# Side-chain chemistry of a minibinder against ribosomal silencing factor RsfS

The site considered here on bacterial ribosomal silencing factor RsfS poses a mixed chemical problem. Its strands, loops and helices place aromatic and aliphatic side chains among acidic and basic ones, so a binder has to cover nonpolar surface without burying charges that lack a partner.

Target sequence: MGQDSKATAIAIAEAAADKKAYDITLLDLRGKSNVTDYFVLCNGNSTPQVQAICMNIEEKLKDYGRHTLRVEGYRDGRWVLMDYGDVVVHIFRPETRDHYALERLWGDAPRAVEPNFGEFMQ

The binder has 67 residues and two helices. Starting sequence: NFEKRVRFLTQFLREMAKLLLMVLRRKIREYRRGGGERRREILREMRAYIEELIGKIEESIEILEEQ

A model of the two together, with the target as the first chain:
């Protein structure tokens, strides 16, 4: 019954890329964190773009039967958090982003493969 | 340079607090809907989440102290 939190994370990343989000990173937190199964990190260059990324993620995931449980920071648009339970999305403005800090704090989390929206990394 | 680090840390700590509250609210809602054994499991999960995120916040503070 492992409905696939990785598939959810990938769908989120694809929806973000559709609105030209960049530096999209999937962190696999399974077995390493009690917060969630995956983080999806990405950037938008402006508050309107961050908001558009957030809205597109919410819309596309609803089409797949996944509803966003909570969104924080949408109005300010500097660091938006979206909770899907098994995935948490982080959408940053570049001046507020240092995903090294998140990646350092969960530094041993493997990067998930990103087949459709960026460079393939192993 | 100093001002960018202060803004970054401030935003980071704020967002970690938001993440903690987001998870706890979800777990409390699940706790109310669950029954006996599931409720005990949820309390254990909540404690683990609290300990982990507080630890991450403390680690972020330590990183600043080392720089």
């Amino acid at each position: 019954m492992g409905q696939d939190s990785k598939a959810t994370a990938i769908a989120i990343a694809e929806a973000a890329a559709d609105k030209k989000a960049y530096d999209i990173t999937l962190l696999d937190l399974r077995g390493k964190s009690n917060v969630t199964d995956y983080f999806v990190l990405c950037n938008g260059n402006s508050t309107p773009q961050v908001q558009a990324i957030c809205m597109n993620i919410e819309e596309k995931l609803k089409d797949y039967g996944r509803h966003t449980l909570r969104v924080e920071g949408y109005r300010d648009g500097r660091w938006v958090l979206m909770d899907y339970g098994d995935v948490v999305v982080h959408i940053f403005r570049p001046e507020t982003r240092d995903h090294y800090a998140l990646e350092r704090l969960w530094g041993d989390a493997p990067r998930a493969v990103e087949p459709n929206f960026g460079e393939f990394m192993q | 340079n100093f001002e960018k680090r202060v803004r970054f840390l401030t935003q980071f700590l704020r967002e970690m607090a938001k993440l903690l509250l987001m998870v706890l609210r979800r777990k409390i809602r699940e706790y109310r809907r669950g029954g006996g054994e599931r409720r005990r499991e949820i309390l254990r999960e909540m404690r683990a989440y609290i300990e982990e995120l507080i630890g991450k916040i403390e680690e972020s503070i330590e990183i600043l102290e080392e720089q």

All structures and binding effects described here are computed predictions, and none is a laboratory measurement. Each variant is made from, and compared with, the best design so far, called the template. The first template is the starting design, which has no reliable placement on the target.

## 1. Position 19

L to M at position 19, in helix 1, leaves predicted affinity about the same. The flexible methionine lies against target V35 and F39, but this nonpolar contact brings no evident advantage, and the template keeps leucine.

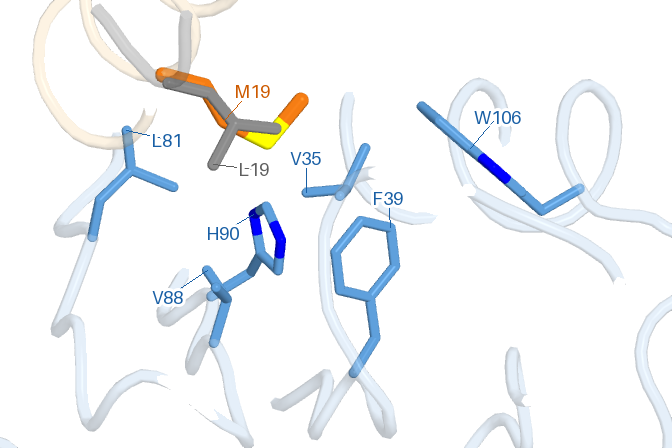
L to M at position 19, with the old side chain in gray, the new one in orange, and target residues including V35, F39 and L81 in blue. Here and below, any dashes link polar atoms that lie close in one sampled model; a bond that most other predictions lack is treated as absent in the text.

## 2. Position 23

V to Y at position 23, in helix 1, scores below the template. A small branched side chain becomes a large aromatic one, but neither design is placed with confidence, so contacts cannot explain the loss.

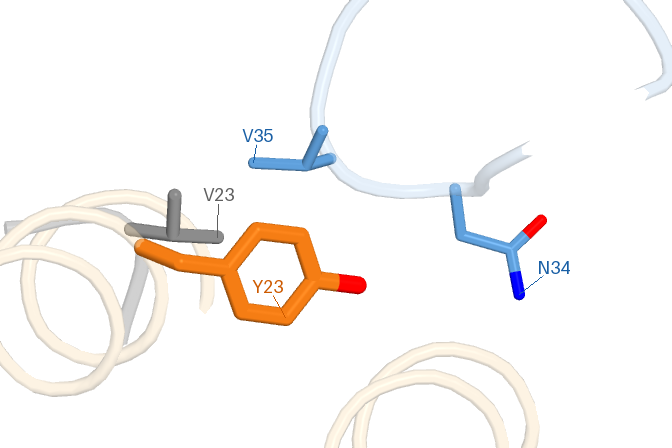
V to Y at position 23, with target N34 and V35.

## 3. Position 26

R to S at position 26, also in helix 1, is predicted to diminish binding. The mutation removes a long, positively charged side chain. The binding geometry remains uncertain, and no particular lost interaction can be identified.

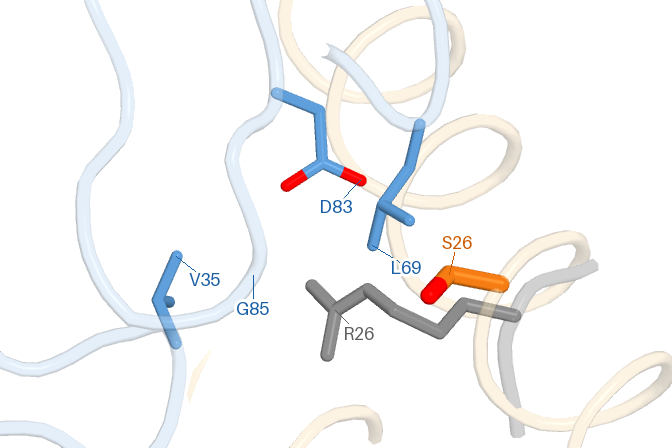
R to S at position 26, with target V35, L69, D83 and G85.

## 4. Positions 8, 53 and 56

F to V at position 8, L to V at position 53 and K to M at position 56 together give a predicted loss. Helix 1 loses an aromatic ring, helix 2 loses a charge, and each gains a valine, which is a relatively poor helix former. Any of these could matter, and there is no dependable pose to distinguish them.

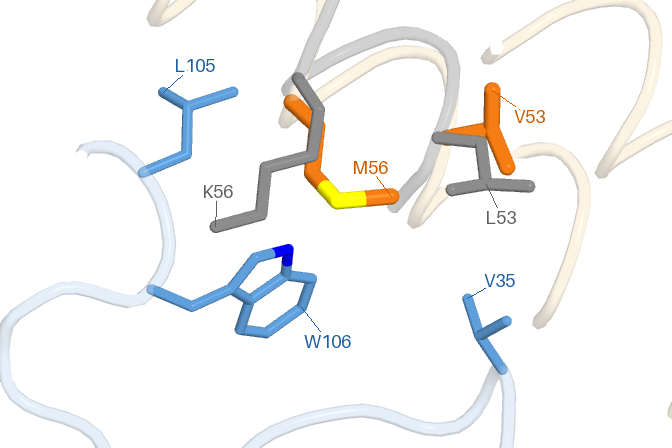
K to M at position 56 and L to V at position 53, with target V35, L105 and W106.

## 5. Position 19

With L to I at position 19, the variant is expected to be a weaker binder. Its placement is unresolved. Isoleucine branches next to the backbone, unlike leucine or the tolerated methionine, so its shape may suit this part of helix 1 less well.

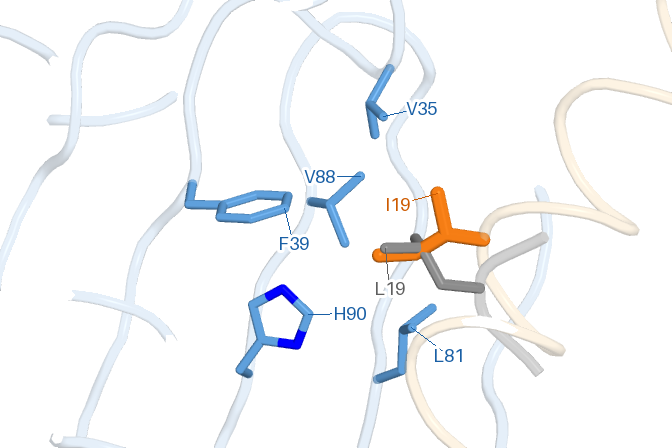
L to I at position 19, with target V35, F39, L81, V88 and H90.

## 6. Position 22

M to R at position 22, in helix 1, produces a large predicted gain. The binder now has a defined pose, in which R22 rests against target L69 and forms a salt bridge with target D83, both strand residues. Arginine retains a long hydrocarbon stem and adds a positive tip that methionine lacks, so the charge pair plausibly anchors the helix. This variant becomes the template.

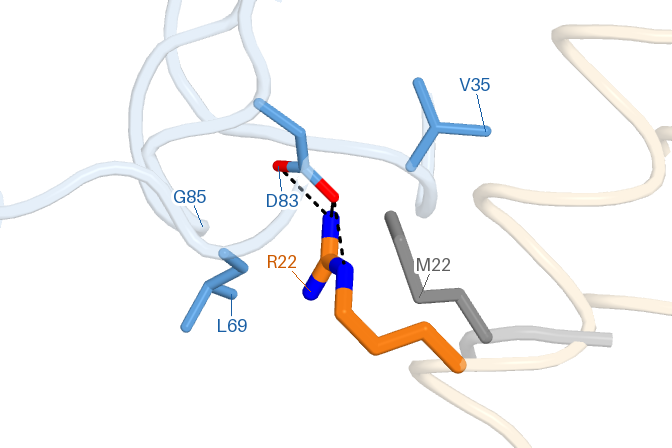
M to R at position 22, with the old binder overlaid on the new pose beside target V35, L69, D83 and G85.

## 7. Positions 4, 60 and 63

K to I at position 4, S to N at position 60 and I to V at position 63 yield a variant that scores far below the template. Beforehand, binder K4 in helix 1 grazes target E95, and binder S60 in helix 2 grazes target L105. Binder I63 sits more fully against target Y100, R104 and L105. Afterward, the pose is no longer reliable. Shortening I63 may weaken that packing, although its effect is not isolated.

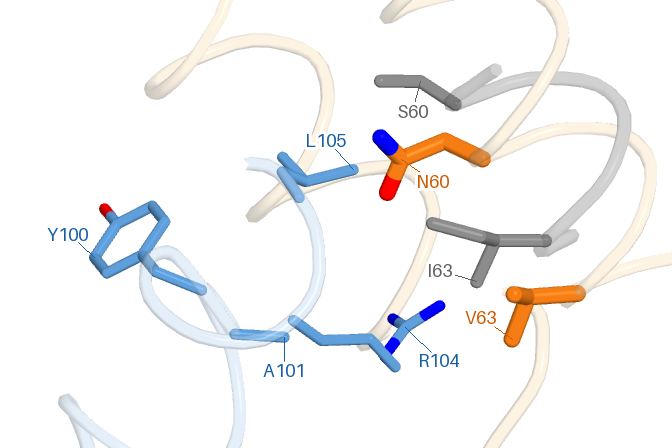
I to V at position 63 and S to N at position 60, with target Y100, A101, R104 and L105.

## 8. Positions 8, 15 and 48

Combining F to H at position 8, E to R at position 15 and A to L at position 48 makes predicted affinity much lower. Binder F8 nestles among target W79, F92, D98, A101 and L102, whereas the more polar histidine meets target H99 and Y100 in a shifted pose. Binder R15 contacts target E72, W79 and L81, replacing a glutamate that pairs with target R70. Position 48, in helix 2, only brushes target N34 in either design.

The salt bridge from binder R5 to target D98 also disappears. Removing the phenyl ring from its largely nonpolar pocket is a plausible cause of the loss, but all three mutations could contribute.

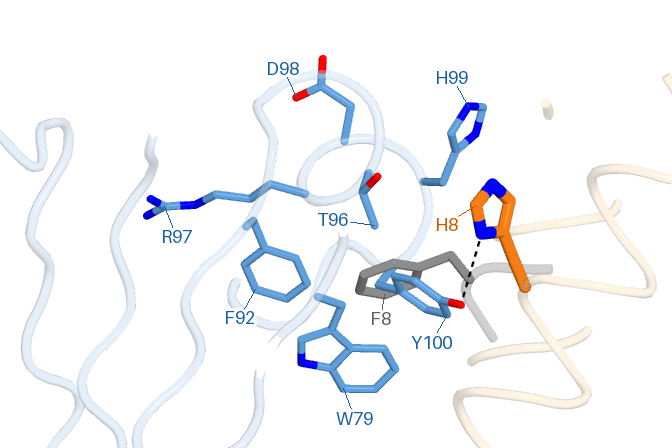
F to H at position 8, with target residues including W79, F92, D98, H99 and Y100.

## 9. Position 15

E to Y at position 15, in helix 1, is predicted to boost binding. The glutamate touches target L81 and forms a salt bridge with target R70, but also lies near the negative charge of target E72. Tyrosine packs against target E72, W79 and L81 and hydrogen-bonds to the W79 backbone, while binder K18 moves from target R70 to E72. Relief of repulsion and broader packing appear to outweigh the lost salt bridge. Y15 is carried forward.

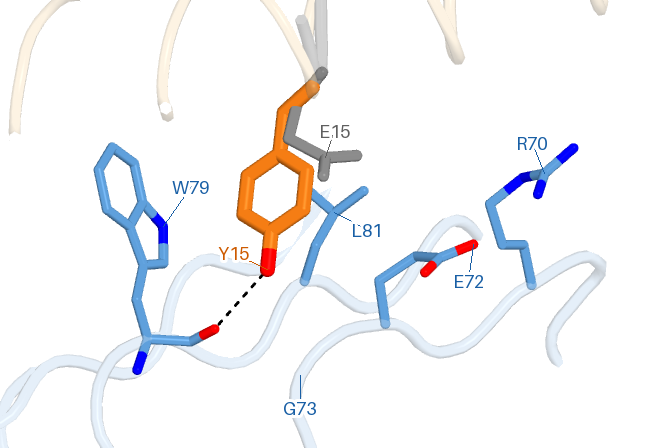
E to Y at position 15, with target R70, E72, G73, W79 and L81.

## 10. Position 20

L to S at position 20, in helix 1, gives a large predicted loss. Leucine makes only marginal contact with target V35 and serine makes no consistent contact, a difference that hardly explains so large an effect. Farther away, binder R5 loses its salt bridge to target D98 and binder F8 loses contact with target F92, suggesting an indirect change in how the helix sits. The template is unchanged.

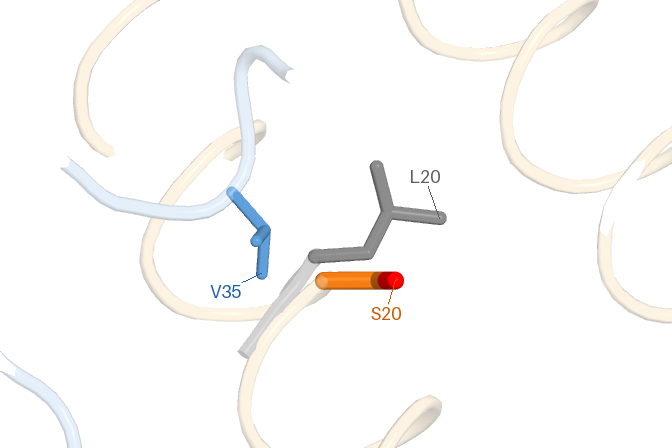
L to S at position 20, with target V35.

## 11. Position 15

Y to R at position 15 scores far below the template. Arginine keeps the same packing partners, target E72, W79 and L81, and the same backbone hydrogen bond, so local contacts do not account for the result. The cost may arise elsewhere: binder F8 leaves target W79 and meets H99 and Y100, while binder R5 loses target D98 and Y100.

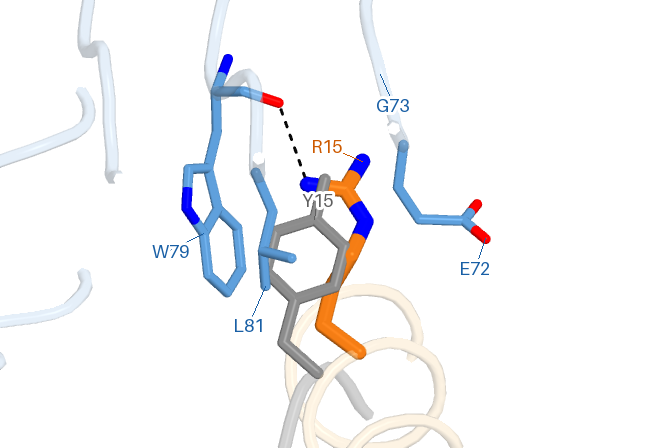
Y to R at position 15, with target E72, G73, W79 and L81.

## 12. Position 59

The variant with E to W at position 59, in helix 2, is expected to be a much weaker binder. The glutamate lies at the fringe of target R104 and L105. Tryptophan instead contacts target R70, L81 and V88 and hydrogen-bonds to target D83. Helix 1 occupies that strand surface in the template, so the large ring seems to favor a different, poorer docking arrangement.

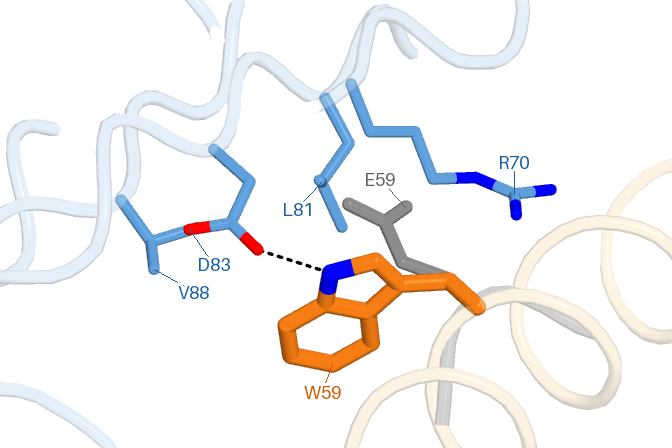
E to W at position 59, with the old binder overlaid on the new pose beside target R70, L81, D83 and V88.

## 13. Positions 16, 20 and 49

With M to Y at position 16, L to S at position 20 and Y to V at position 49, predicted affinity is higher. In helix 1, Y16 preserves methionine's contacts with target V35 and W106, reaches target F39 and hydrogen-bonds to target S33. A ring tipped with a hydroxyl seems well suited to this nonpolar patch and its polar edge.

Binder S20 only skims target V35, and V49 in helix 2 touches target N34 more lightly than the tyrosine it replaces. Binder K4 gains a hydrogen bond to the backbone of target R97. No single mutation can be credited, but S20, costly alone, is accommodated in this combination. All three mutations enter the template.

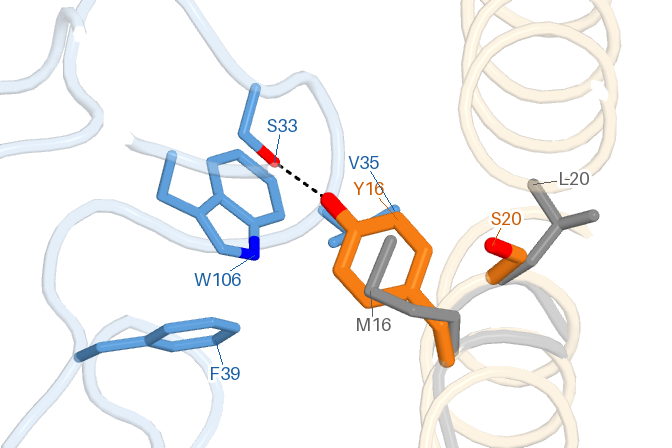
M to Y at position 16 and L to S at position 20, with target S33, V35, F39 and W106.

## 14. Positions 15, 22 and 23

Y to M at position 15, R to L at position 22 and V to W at position 23 are together predicted to diminish binding sharply. Of tyrosine's partners, M15 keeps only target L81. Binder L22 touches target R70 but cannot reproduce arginine's salt bridge to target D83 or its hydrogen bonds to the backbone of target V35 and G85. Position 23 contacts target V35 with either side chain. The loss probably reflects the removal of several polar anchors at once.

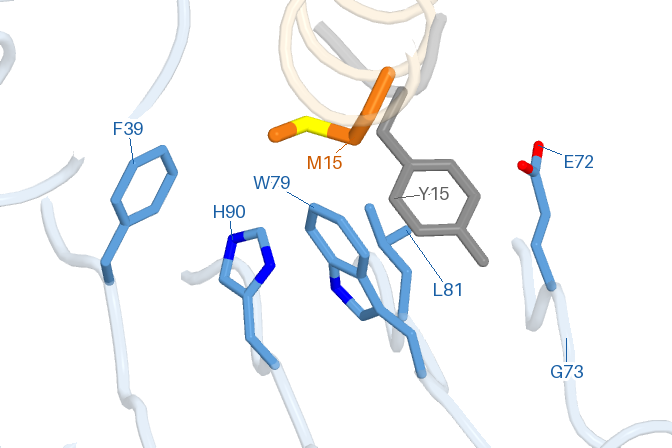
Y to M at position 15, with target residues including E72, W79, L81 and H90.

## 15. Position 15

Y to R at position 15, made on the current template, scores about level with it. Arginine keeps the packing on target W79 and L81 and the W79 backbone hydrogen bond. This time it also forms a salt bridge with target E72, as does binder R14, and binder F8 stays on target W79. These differences may explain why a mutation that is costly in variant 11 is tolerated here. The template retains Y15.

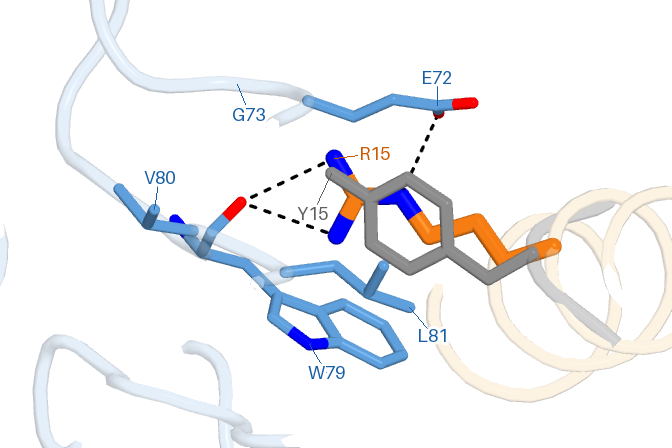
Y to R at position 15, with target E72, G73, W79, V80 and L81.

## 16. Positions 11, 15 and 16

Q to T at position 11 with Y to M at both positions 15 and 16 brings a large predicted loss. Position 11, in helix 1, still contacts target W79. Binder M15 touches target L81 and H90 but loses E72 and W79, and binder M16 retains only target W106. Both tyrosine hydrogen bonds are gone. Methionine likely replaces these rings poorly, though the individual effects cannot be separated.

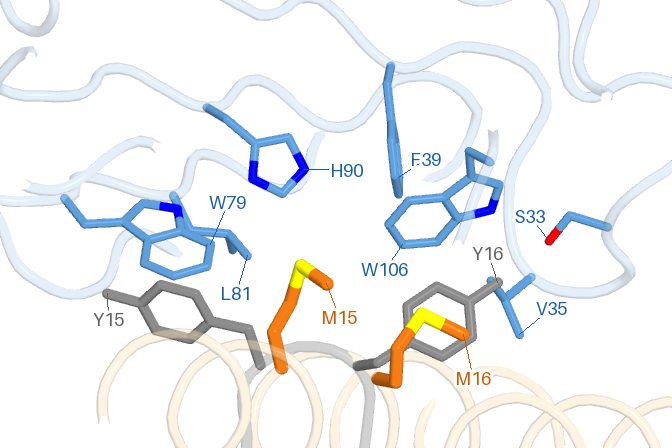
Y to M at positions 15 and 16, with target residues including S33, F39, W79, L81 and W106.

## 17. Position 4

K to Y at position 4 makes little difference to predicted affinity. Lysine's hydrogen bond to the backbone of target R97 disappears, and tyrosine finds no stable partner. The hydrogen bond from binder E66 to target Y100 is also lost, which suggests that neither bond contributes much. The template keeps K4.

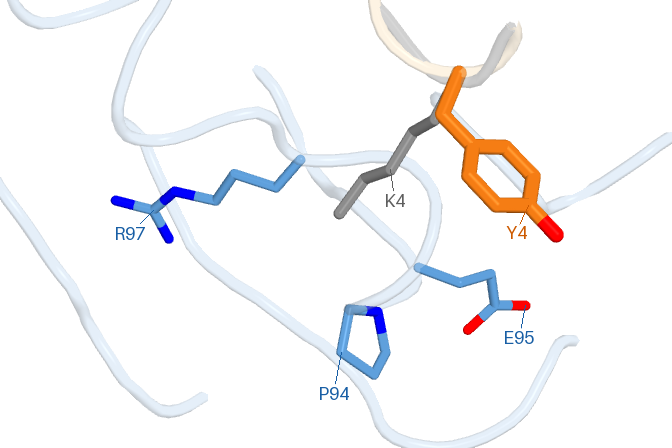
K to Y at position 4, with target P94, E95 and R97.

## The best design

Variant 13 is the best design overall and scores far above the start. It carries E to Y at position 15, M to Y at position 16, L to S at position 20, M to R at position 22 and Y to V at position 49, and its interface is predicted with confidence.

Final sequence: NFEKRVRFLTQFLRYYAKLSLRVLRRKIREYRRGGGERRREILREMRAVIEELIGKIEESIEILEEQ

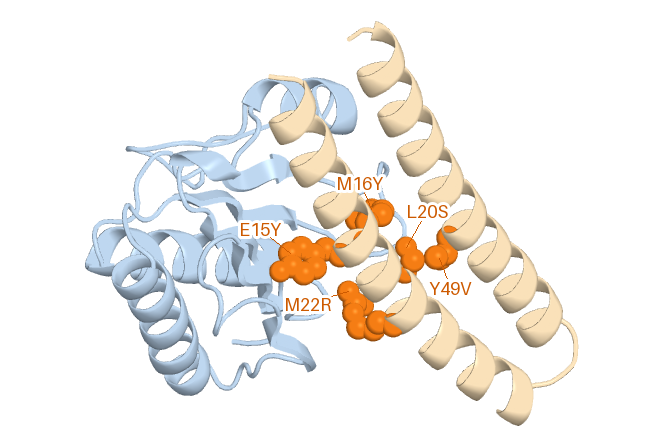
The whole final complex, with the target in pale blue, the binder in pale orange and side chains that differ from the start as orange spheres.

## What the predictions favor against RsfS

The predictions favor an interface carried mainly by helix 1. The clearest preference is for arginine at binder position 22, which pairs with target D83 and hydrogen-bonds to nearby loop backbone. Position 15 favors a large side chain that covers target W79 and L81 and bonds to the W79 backbone. Tyrosine does this well, while arginine matches it in only one of the two templates where they are compared.

Support for phenylalanine at position 8, in the pocket around target W79 and F92, and for tyrosine at position 16, between target S33 and W106, comes from contacts and combined mutations. Binder F12, L19 and V23 add nonpolar packing, while binder R5 and K18 pair with target D98 and E72, respectively. On helix 2, I63 packs against target R104 and L105, and binder E52, K56 and E66 supply polar contacts.

The predictions disfavor glutamate at position 15 near target E72, tryptophan at position 59, and combinations that strip away the aromatic rings or R22. In the starting design they also disfavor isoleucine at 19, tyrosine at 23 and serine at 26. Serine at 20 is costly as a lone change, so even a position with little direct contact is best judged together with the rest of the binder.